Designing a helical minibinder against a Nitrosomonadales DUF1778 protein

The target is a DUF1778 domain-containing protein from Nitrosomonadales, or possibly one domain of it.

Target sequence: MSKLFKKMPIEAKKISRLEIRLTAIDAAKISASAVMRNLSMSDFMRRAALGRRADVYFETEIVVSLREVAQSIQAIHAAFVKHGIPPPETKIGELLDIARDAMLQLQNL

The site is mostly helical, with one stretch running from Glu61 to His83, a proline-rich loop, and another stretch from Lys91 to Leu106. The binder has 67 residues and meets this surface with two helices.

Starting binder: MILKLIKKWAELAVEVLEYIDDEIAKAKDKKEKKALKKAAKKAKKDVKKFWKLYKKFLKKKKEEENQ

Predicted structure:
């Protein structure tokens, strides 16, 4: 029971600590980068060390995909209007608004 | 927060695509129906691609929260 619902894999637990020495300039830059991304300094450094470039690409890929879906829905809307079929304006509008909000939040990470 | 927003969006996208399919099925003109189906097929493909990326993103965010 508890294993199925609450078990945290050992690889997900934080059981080790690393310490590094930084110049004041490097520490300030790392701290600013973590704050900008709404991350603790430790979380930011862990992400950077484990694959920062892969993380940025992945988040960019999601934003591109969201934009592509939004464009496809807009194309359907235009096709409905062109052929005289009433589109679901309220739901399409809400969908596009939420997509824009999501893209903005992802780009500000 | 952002994961909840994306989930809400994806659920709404499925609803919109289902409504669109229903309306396309009602179209009488064969050219009109074909054009609408083509646009809907593209949107479904894009949503499917998005769902794959979202699931990868969700898995990655859960791992980061547990550290």
């Amino acid at each position: 029971m508890s294993k199925l619902f609450k078990k945290m894999p050992i690889e997900a637990k934080k059981i080790s600590r690393l310490e590094i020495r930084l110049t004041a300039i490097d520490a300030a830059k790392i701290s600013a980068s973590a704050v900008m991304r709404n991350l603790s300094m430790s979380d930011f450094m862990r992400r950077a060390a484990l694959g920062r470039r892969a993380d940025v690409y992945f988040e960019t890929e999601i934003v591109v995909s969201l934009r592509e879906v939004a464009q496809s829905i807009q194309a359907i809307h235009a096709a409905f209007v062109k052929h005289g079929i009433p589109p679901p304006e309220t739901k399409i509008g809400e969908l596009l608004d939420i997509a824009r909000d999501a893209m903005l939040q992802l780009q500000n990470l | 927060m952002i994961l909840k927003l994306i989930k809400k969006w994806a659920e709404l996208a499925v609803e919109v695509l289902e409504y669109i399919d229903d309306e396309i099925a009602k179209a009488k003109d064969k050219k009109e129906k074909k054009a609408l189906k083509k646009a809907a097929k593209k949107a479904k493909k894009d949503v499917k691609k998005f769902w794959k990326l979202y699931k990868k993103f969700l898995k990655k965010k859960k791992e980061e929260e547990n550290q």

Every structure and outcome here comes from computation, with no experiment behind it. Mutations are always in the binder, and each candidate is built on and compared with the current lead, initially the starting design.

1. The first candidate combines Ala13Gly, Ile20Lys and Ala27Val. Ala13 rests on target Leu95, Ile20 lies against target Ile76 and Phe80, and Ala27 grazes target Ile85. Predicted affinity is far lower, and no reliable binding arrangement emerges. A charge on a hydrophobic patch and a flexible glycine within a helix are both plausible causes.

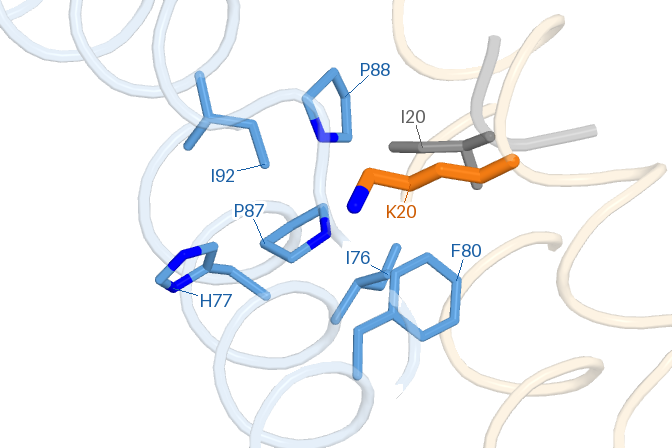
Ile20Lys near target Ile76, Phe80 and Ile92, with the old side chain gray, the new one orange and target residues blue. Only one of the repeated predictions is pictured each time, with dashes for its possible hydrogen bonds; the text goes by what most predictions agree on, which may be fewer bonds.

2. Lys8Arg comes with Phe50Ala. Lys8 leans on target Ile98, while Phe50 covers target Ser65 and Leu66. The pair is predicted to bind worse. Arg8 keeps its contact, but Ala50 only brushes target Ser65 and Val69, so losing the ring probably leaves hydrophobic surface uncovered.

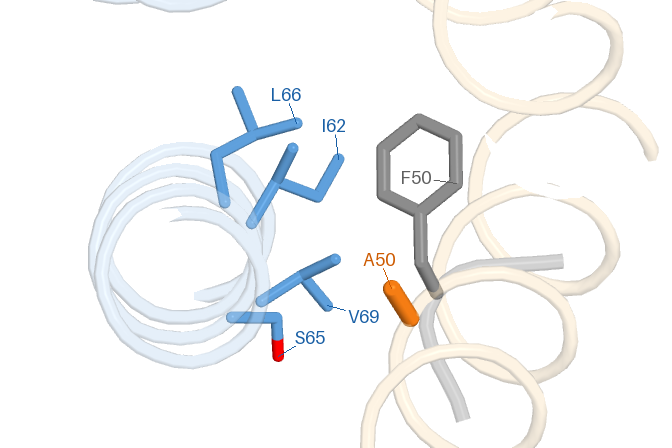
Phe50Ala beside target Ile62, Ser65, Leu66 and Val69.

3. Glu23Arg, Leu36Trp and Asp46Lys arrive together. On the target, Glu23 touches Phe80, Leu36 meets Ala79, Phe80 and His83, and Asp46 lies against Glu68 and Val69 while hydrogen-bonding to Ser72. Computed binding goes down. The modelled complex is too uncertain to show whether the bulky tryptophan or either charge reversal is responsible.

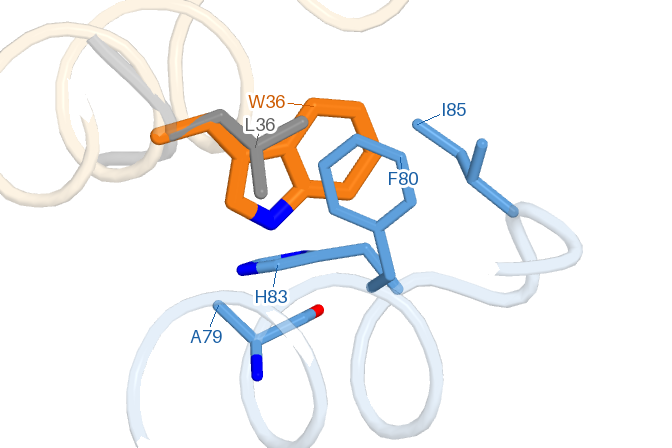
Leu36Trp, laid onto the earlier design's pose, near target Ala79, Phe80 and His83.

4. Tyr19Phe removes the hydroxyl from a ring that sits on target Pro88. Predicted affinity is about the same. Phe19 keeps the proline contact, suggesting that the ring does the work here.

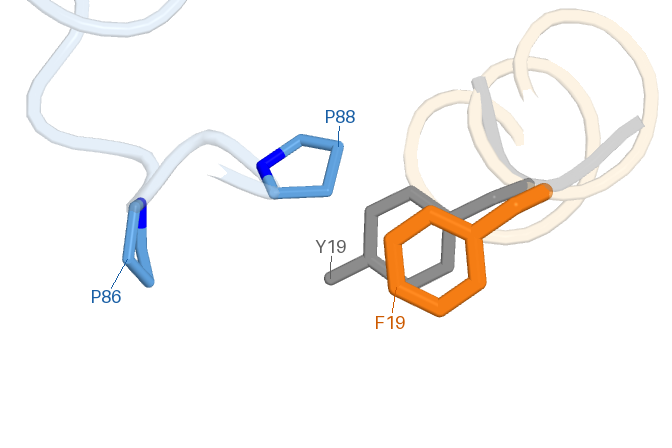
Tyr19Phe next to target Pro86 and Pro88.

5. Ile2Tyr and Ala39Phe introduce two aromatics. Ile2 contacts target Ala102, Gln105 and Leu106, and Ala39 contacts target Ile76. Computed binding hardly moves. Tyr2 trades target Ala102 for Met36, and Phe39 spreads across target Ala75, Ile76 and Ala79. Both rings apparently fit, without a net benefit.

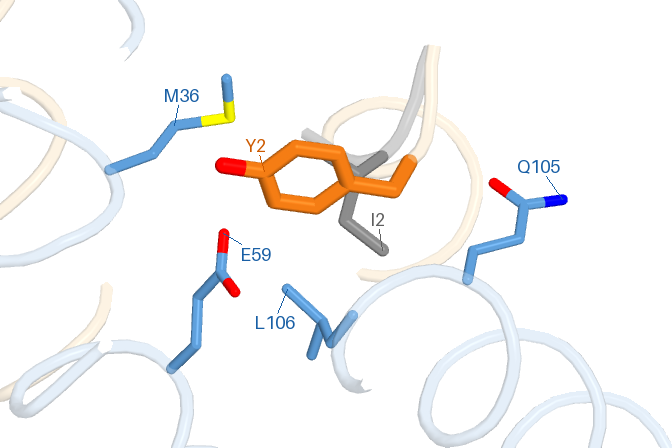
Ile2Tyr near target Met36, Gln105 and Leu106, with the old binder laid onto the new pose.

6. Trp9Phe alters a residue nestled among target Leu66, Val69, Leu95, Ile98 and Ala99, with a hydrogen bond to the Leu95 backbone. This candidate is predicted to bind far better and becomes the current lead. Phe9 keeps the same neighbors and gives up the hydrogen bond. The contacts alone do not explain the gain, though a smaller, wholly nonpolar ring may settle more easily between the target's helices.

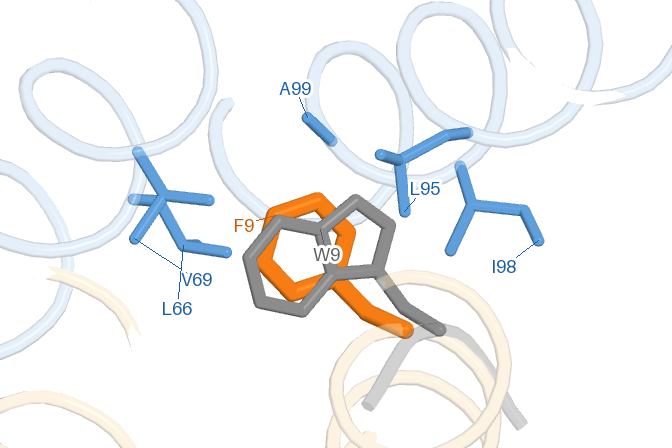
Trp9Phe among target Leu66, Val69, Leu95, Ile98 and Ala99.

7. Met1Ser accompanies Asp46Asn. Met1 has no lasting target contact, while Asp46 hydrogen-bonds to target Ser72 and sits close to the similarly charged target Glu68. Predicted affinity is higher, and both mutations carry forward. Ser1 also stays clear of the target, whereas Asn46 keeps the Ser72 bond and adds one to the Glu68 backbone. Relief of charge repulsion is a likely reason, although neither mutation is tested alone.

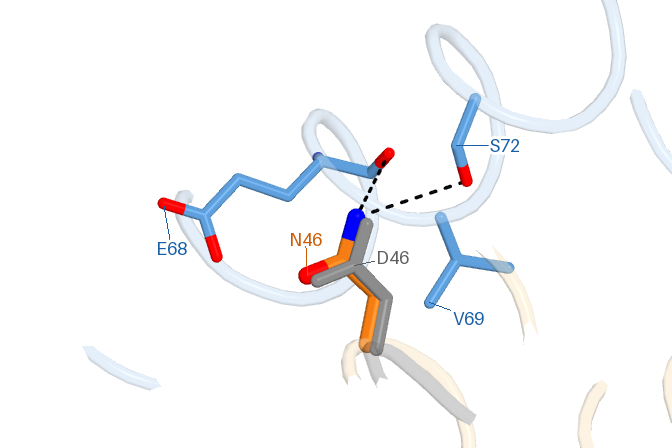
Asp46Asn facing target Glu68, Val69 and Ser72.

8. Lys8Arg returns by itself, at the position resting on target Ile98. Computed binding is essentially unchanged. Arg8 keeps that contact and adds a salt bridge to target Glu94, perhaps too exposed to water to be worth much. This points to Phe50Ala as the likelier cause of the loss in candidate 2.

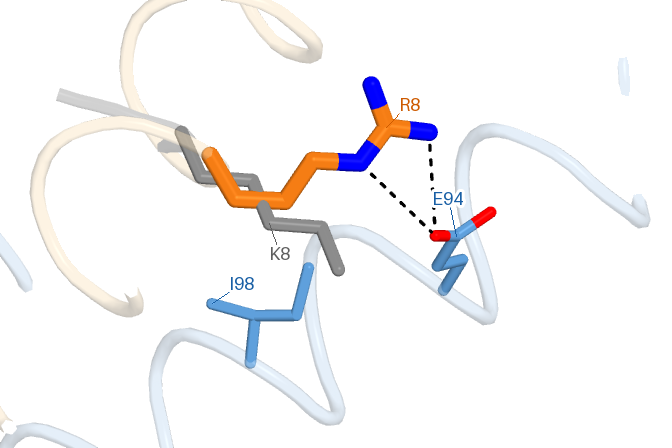
Lys8Arg alongside target Glu94 and Ile98.

9. Leu12Met, Leu36Val and Phe50Leu each exchange one hydrophobic residue for another. On the target, Leu12 meets Lys91, Glu94 and Leu95, Leu36 meets Ala79 and Phe80, and Phe50 meets Ser65 and Leu66. The candidate is level with the current lead by the score. Met12 shifts from target Lys91 to Ile98, Val36 keeps its partners, and Leu50 covers target Leu66 and Val69. Similar nonpolar coverage probably explains the tie.

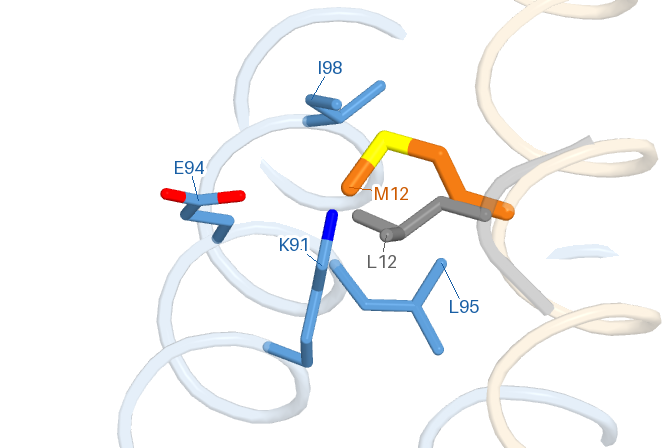
Leu12Met near target Lys91, Glu94, Leu95 and Ile98.

10. This candidate carries Ile2Ala, Glu32Ile and Phe57Tyr. Ile2 touches target Ala102, Gln105 and Leu106, Glu32 touches target His83, and Phe57 touches target Phe58 and Ile62. It is predicted to bind about equally well. Ala2 loses Ala102 but hydrogen-bonds to Gln105 through its backbone, Ile32 stays on His83, and Tyr57 adds a hydrogen bond to target Glu59. Small gains and losses may cancel.

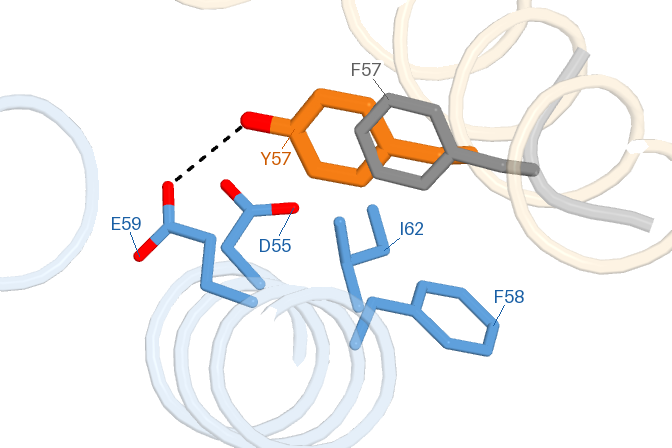
Phe57Tyr beside target Phe58, Glu59 and Ile62.

11. Leu12Gln and Val16Thr add polarity, and Ala40Gly removes a methyl group. Leu12 lies on target Lys91, Glu94 and Leu95, Val16 contacts target Ile73 and Lys91, and Ala40 skims target Ile76. Predicted affinity holds steady. Gln12 now touches target Ile98, Thr16 touches Leu95, and binder Tyr19 picks up Lys91. This rearrangement may make up for the contacts lost.

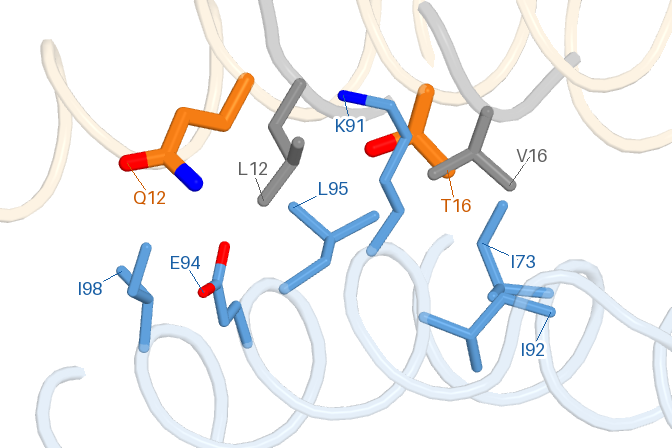
Leu12Gln and Val16Thr near target Ile73, Lys91, Leu95 and Ile98.

12. Ala43Met lengthens a side chain that faces target Ser72. The result is inferior by the score. Met43 reaches target Ile73 and Ile76 as well, but binder Leu17 loses Ile73 and binder Ile24 loses target Phe80. Despite some new contacts elsewhere, the methionine seems to crowd the interface and displace parts of the first helix.

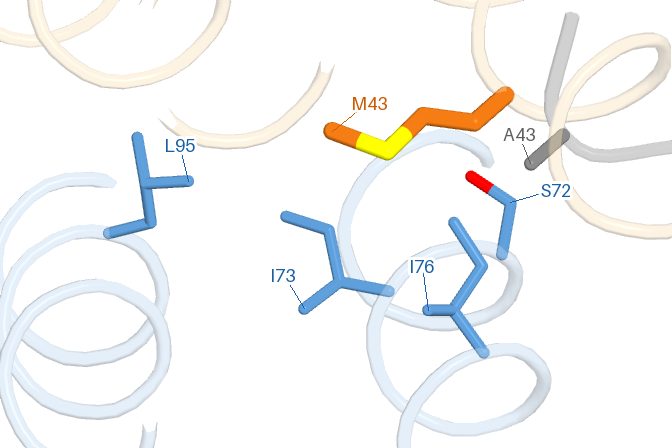
Ala43Met against target Ser72, Ile73 and Ile76.

13. Ala35Glu puts a charge at a position with no persistent target contact. Computed binding stays about where it was. Glu35 forms a salt bridge with target Lys82 and a hydrogen bond with target His83, while binder Leu12 loses target Lys91. Polar pairs at the rim may barely repay the cost of shedding water.

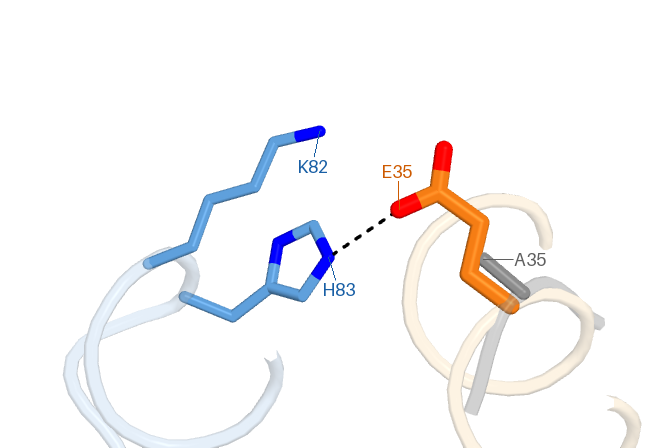
Ala35Glu next to target Lys82 and His83.

14. Val16Ile is paired with Glu23Gln. Val16 contacts target Ile73 and Lys91, and Glu23 rests on target Phe80. Predicted affinity shows no real change. Ile16 reaches target Lys91, Ile92 and Leu95, and Gln23 stays on Phe80, but binder Ala13 and Leu17 lose Leu95 and Ile73, respectively. The larger side chain appears mostly to redistribute the packing.

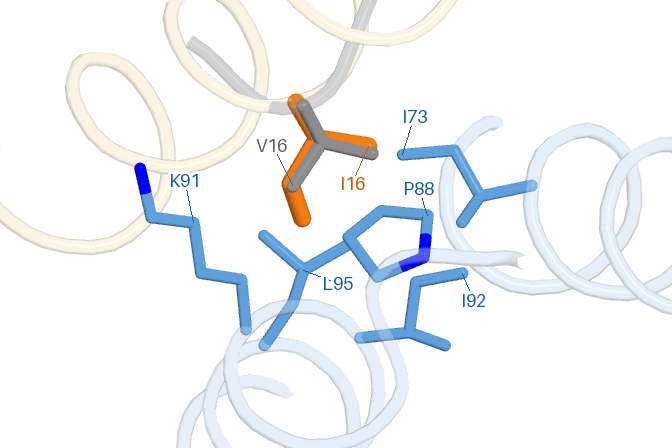
Val16Ile among target Ile73, Lys91, Ile92 and Leu95.

15. Leu17Phe joins Glu32Ile and Phe57Tyr. Leu17 touches target Ile73, Glu32 touches target His83, and Phe57 lies on target Phe58 and Ile62. Computed binding goes up, and all three enter the current lead. Phe17 only grazes target Ile73 and Ile76, and Ile32 keeps His83, but Tyr57 moves to target Leu106 and Leu109. Binder Val16 gains target Ile92 and binder Tyr19 gains target Phe80, while a few other contacts go. Since the same changes at 32 and 57 gave no gain alongside Ile2Ala, the benefit may come from this combination reseating the binder.

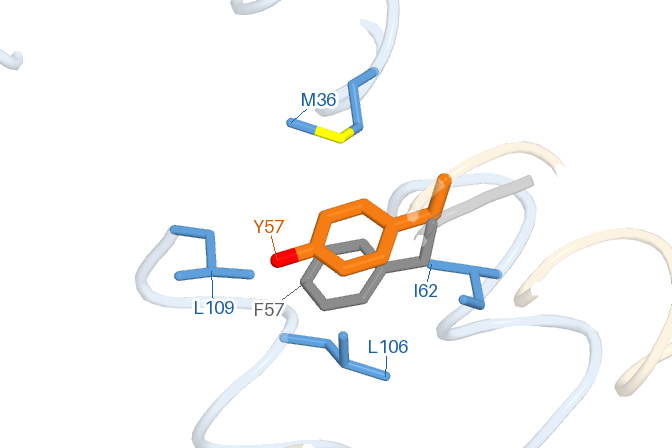
Phe57Tyr near target Ile62, Leu106 and Leu109, with the old binder laid onto the new pose.

16. Tyr19Asn and Leu53His come next. Tyr19 now contacts target Phe80 and Pro88 and hydrogen-bonds to the target Pro86 backbone, while Leu53 lies against target Glu61 and Ile62. This variant is predicted to bind worse. Asn19 retains only Pro88, whereas His53 keeps its partners and adds a hydrogen bond to Glu61. Losing the ring beside the target's loop is a plausible cause, though the histidine may contribute.

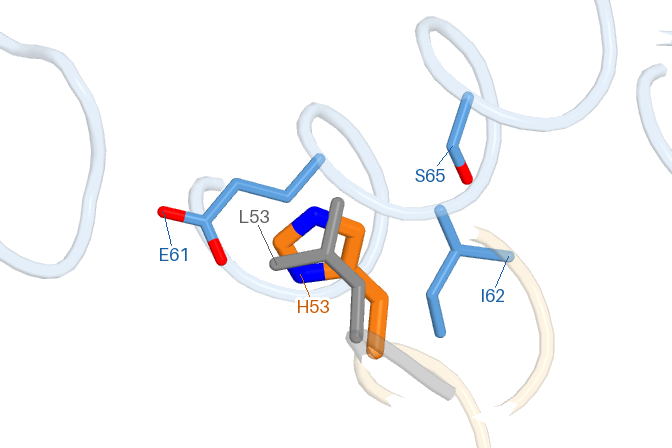
Leu53His beside target Glu61, Ile62 and Ser65.

17. Phe50Asn and Leu53Val change neighboring turns of the second helix. Phe50 covers target Ile62, Ser65 and Leu66, and Leu53 meets target Glu61 and Ile62. Predicted affinity is much lower. Val53 keeps its partners and adds target Phe58, but Asn50 offers only a hydrogen bond to Ser65. As with alanine at this position, the hydrophobic patch is probably left poorly covered.

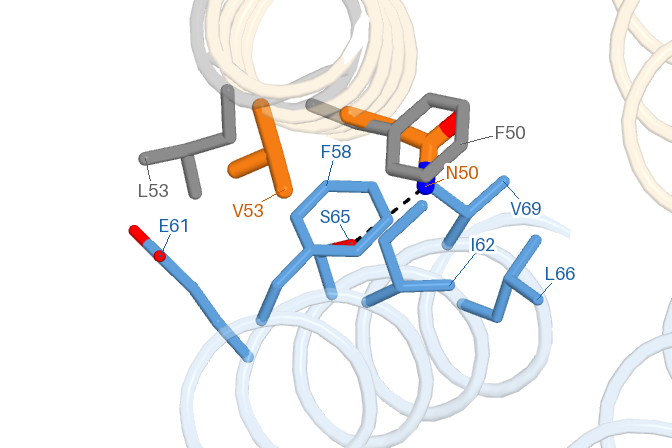
Phe50Asn and Leu53Val near target Glu61, Ile62, Ser65 and Leu66, with the old binder laid onto the new pose.

18. Ala39Gly removes the methyl group that rests on target Ile76. Computed binding goes down. Gly39 scarcely reaches Ile76, binder Ala43 loses it too, and binder Leu36 loses target Ile85. Since phenylalanine was tolerated here in candidate 5, the position seems to need some nonpolar side chain, and glycine may also loosen the helix.

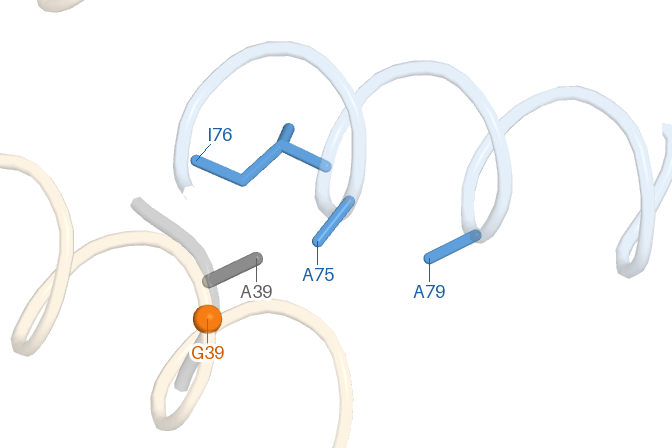
Ala39Gly facing target Ala75, Ile76 and Ala79.

19. Leu36Tyr is combined with Phe50Leu. Leu36 contacts target Phe80 and Ile85, and Phe50 spans target Ile62, Ser65 and Leu66. The candidate is far inferior by the score. Tyr36 hydrogen-bonds to target His83 and the Ala79 backbone but loses Ile85, Leu50 loses Ile62, and several contacts along the first helix change. Leu50 was tolerated in candidate 9, which casts suspicion on the bulky tyrosine, although that was a different lead with other accompanying mutations.

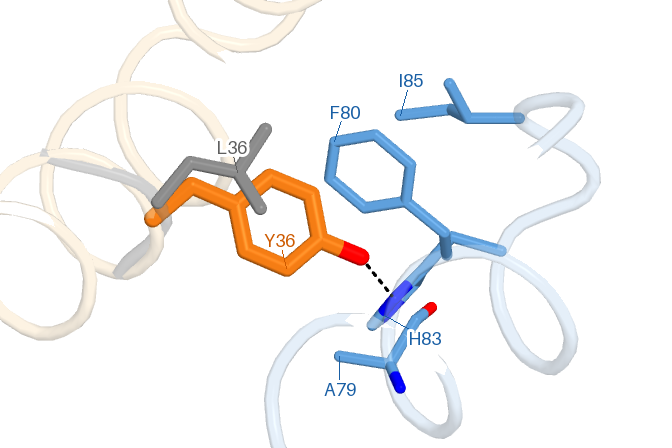
Leu36Tyr near target Ala79, Phe80, His83 and Ile85, with the old binder laid onto the new pose.

The best design overall is candidate 15, which carries Met1Ser, Trp9Phe, Leu17Phe, Glu32Ile, Asp46Asn and Phe57Tyr. It is predicted to bind far better than the starting design, with a confidently modelled interface.

Final binder: SILKLIKKFAELAVEVFEYIDDEIAKAKDKKIKKALKKAAKKAKKNVKKFWKLYKKYLKKKKEEENQ

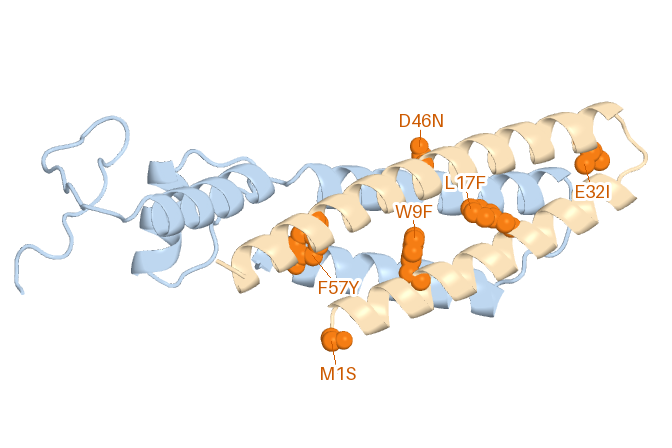
The final complex, with the target pale blue, the binder pale orange and the side chains that differ from the start as orange spheres.

For this target, the predictions favor well-fitted hydrophobic side chains along both binder helices. The clearest preference is phenylalanine over tryptophan at binder position 9, among target Leu66, Val69, Leu95 and Ala99. Position 50 appears to need a large hydrophobic residue over target Leu66, with phenylalanine the safest choice. Around target Ile76, Phe80 and the adjoining loop, the favored arrangement keeps a ring at binder position 19, isoleucine at 20, a modest aliphatic residue at 36, a nonpolar side chain at 39 and alanine at 43. Neutral asparagine at 46 suits target Glu68 and Ser72, while Phe17, Ile32 and Tyr57 are supported only as a set.

The predictions argue against methionine at binder position 43 and glycine at 39. Less certainly, because other mutations came with them, they also disfavor small or polar residues at 50, large aromatics at 36 and lysine at 20. Added salt bridges at the rim, from positions 8 or 35, bring no computed benefit.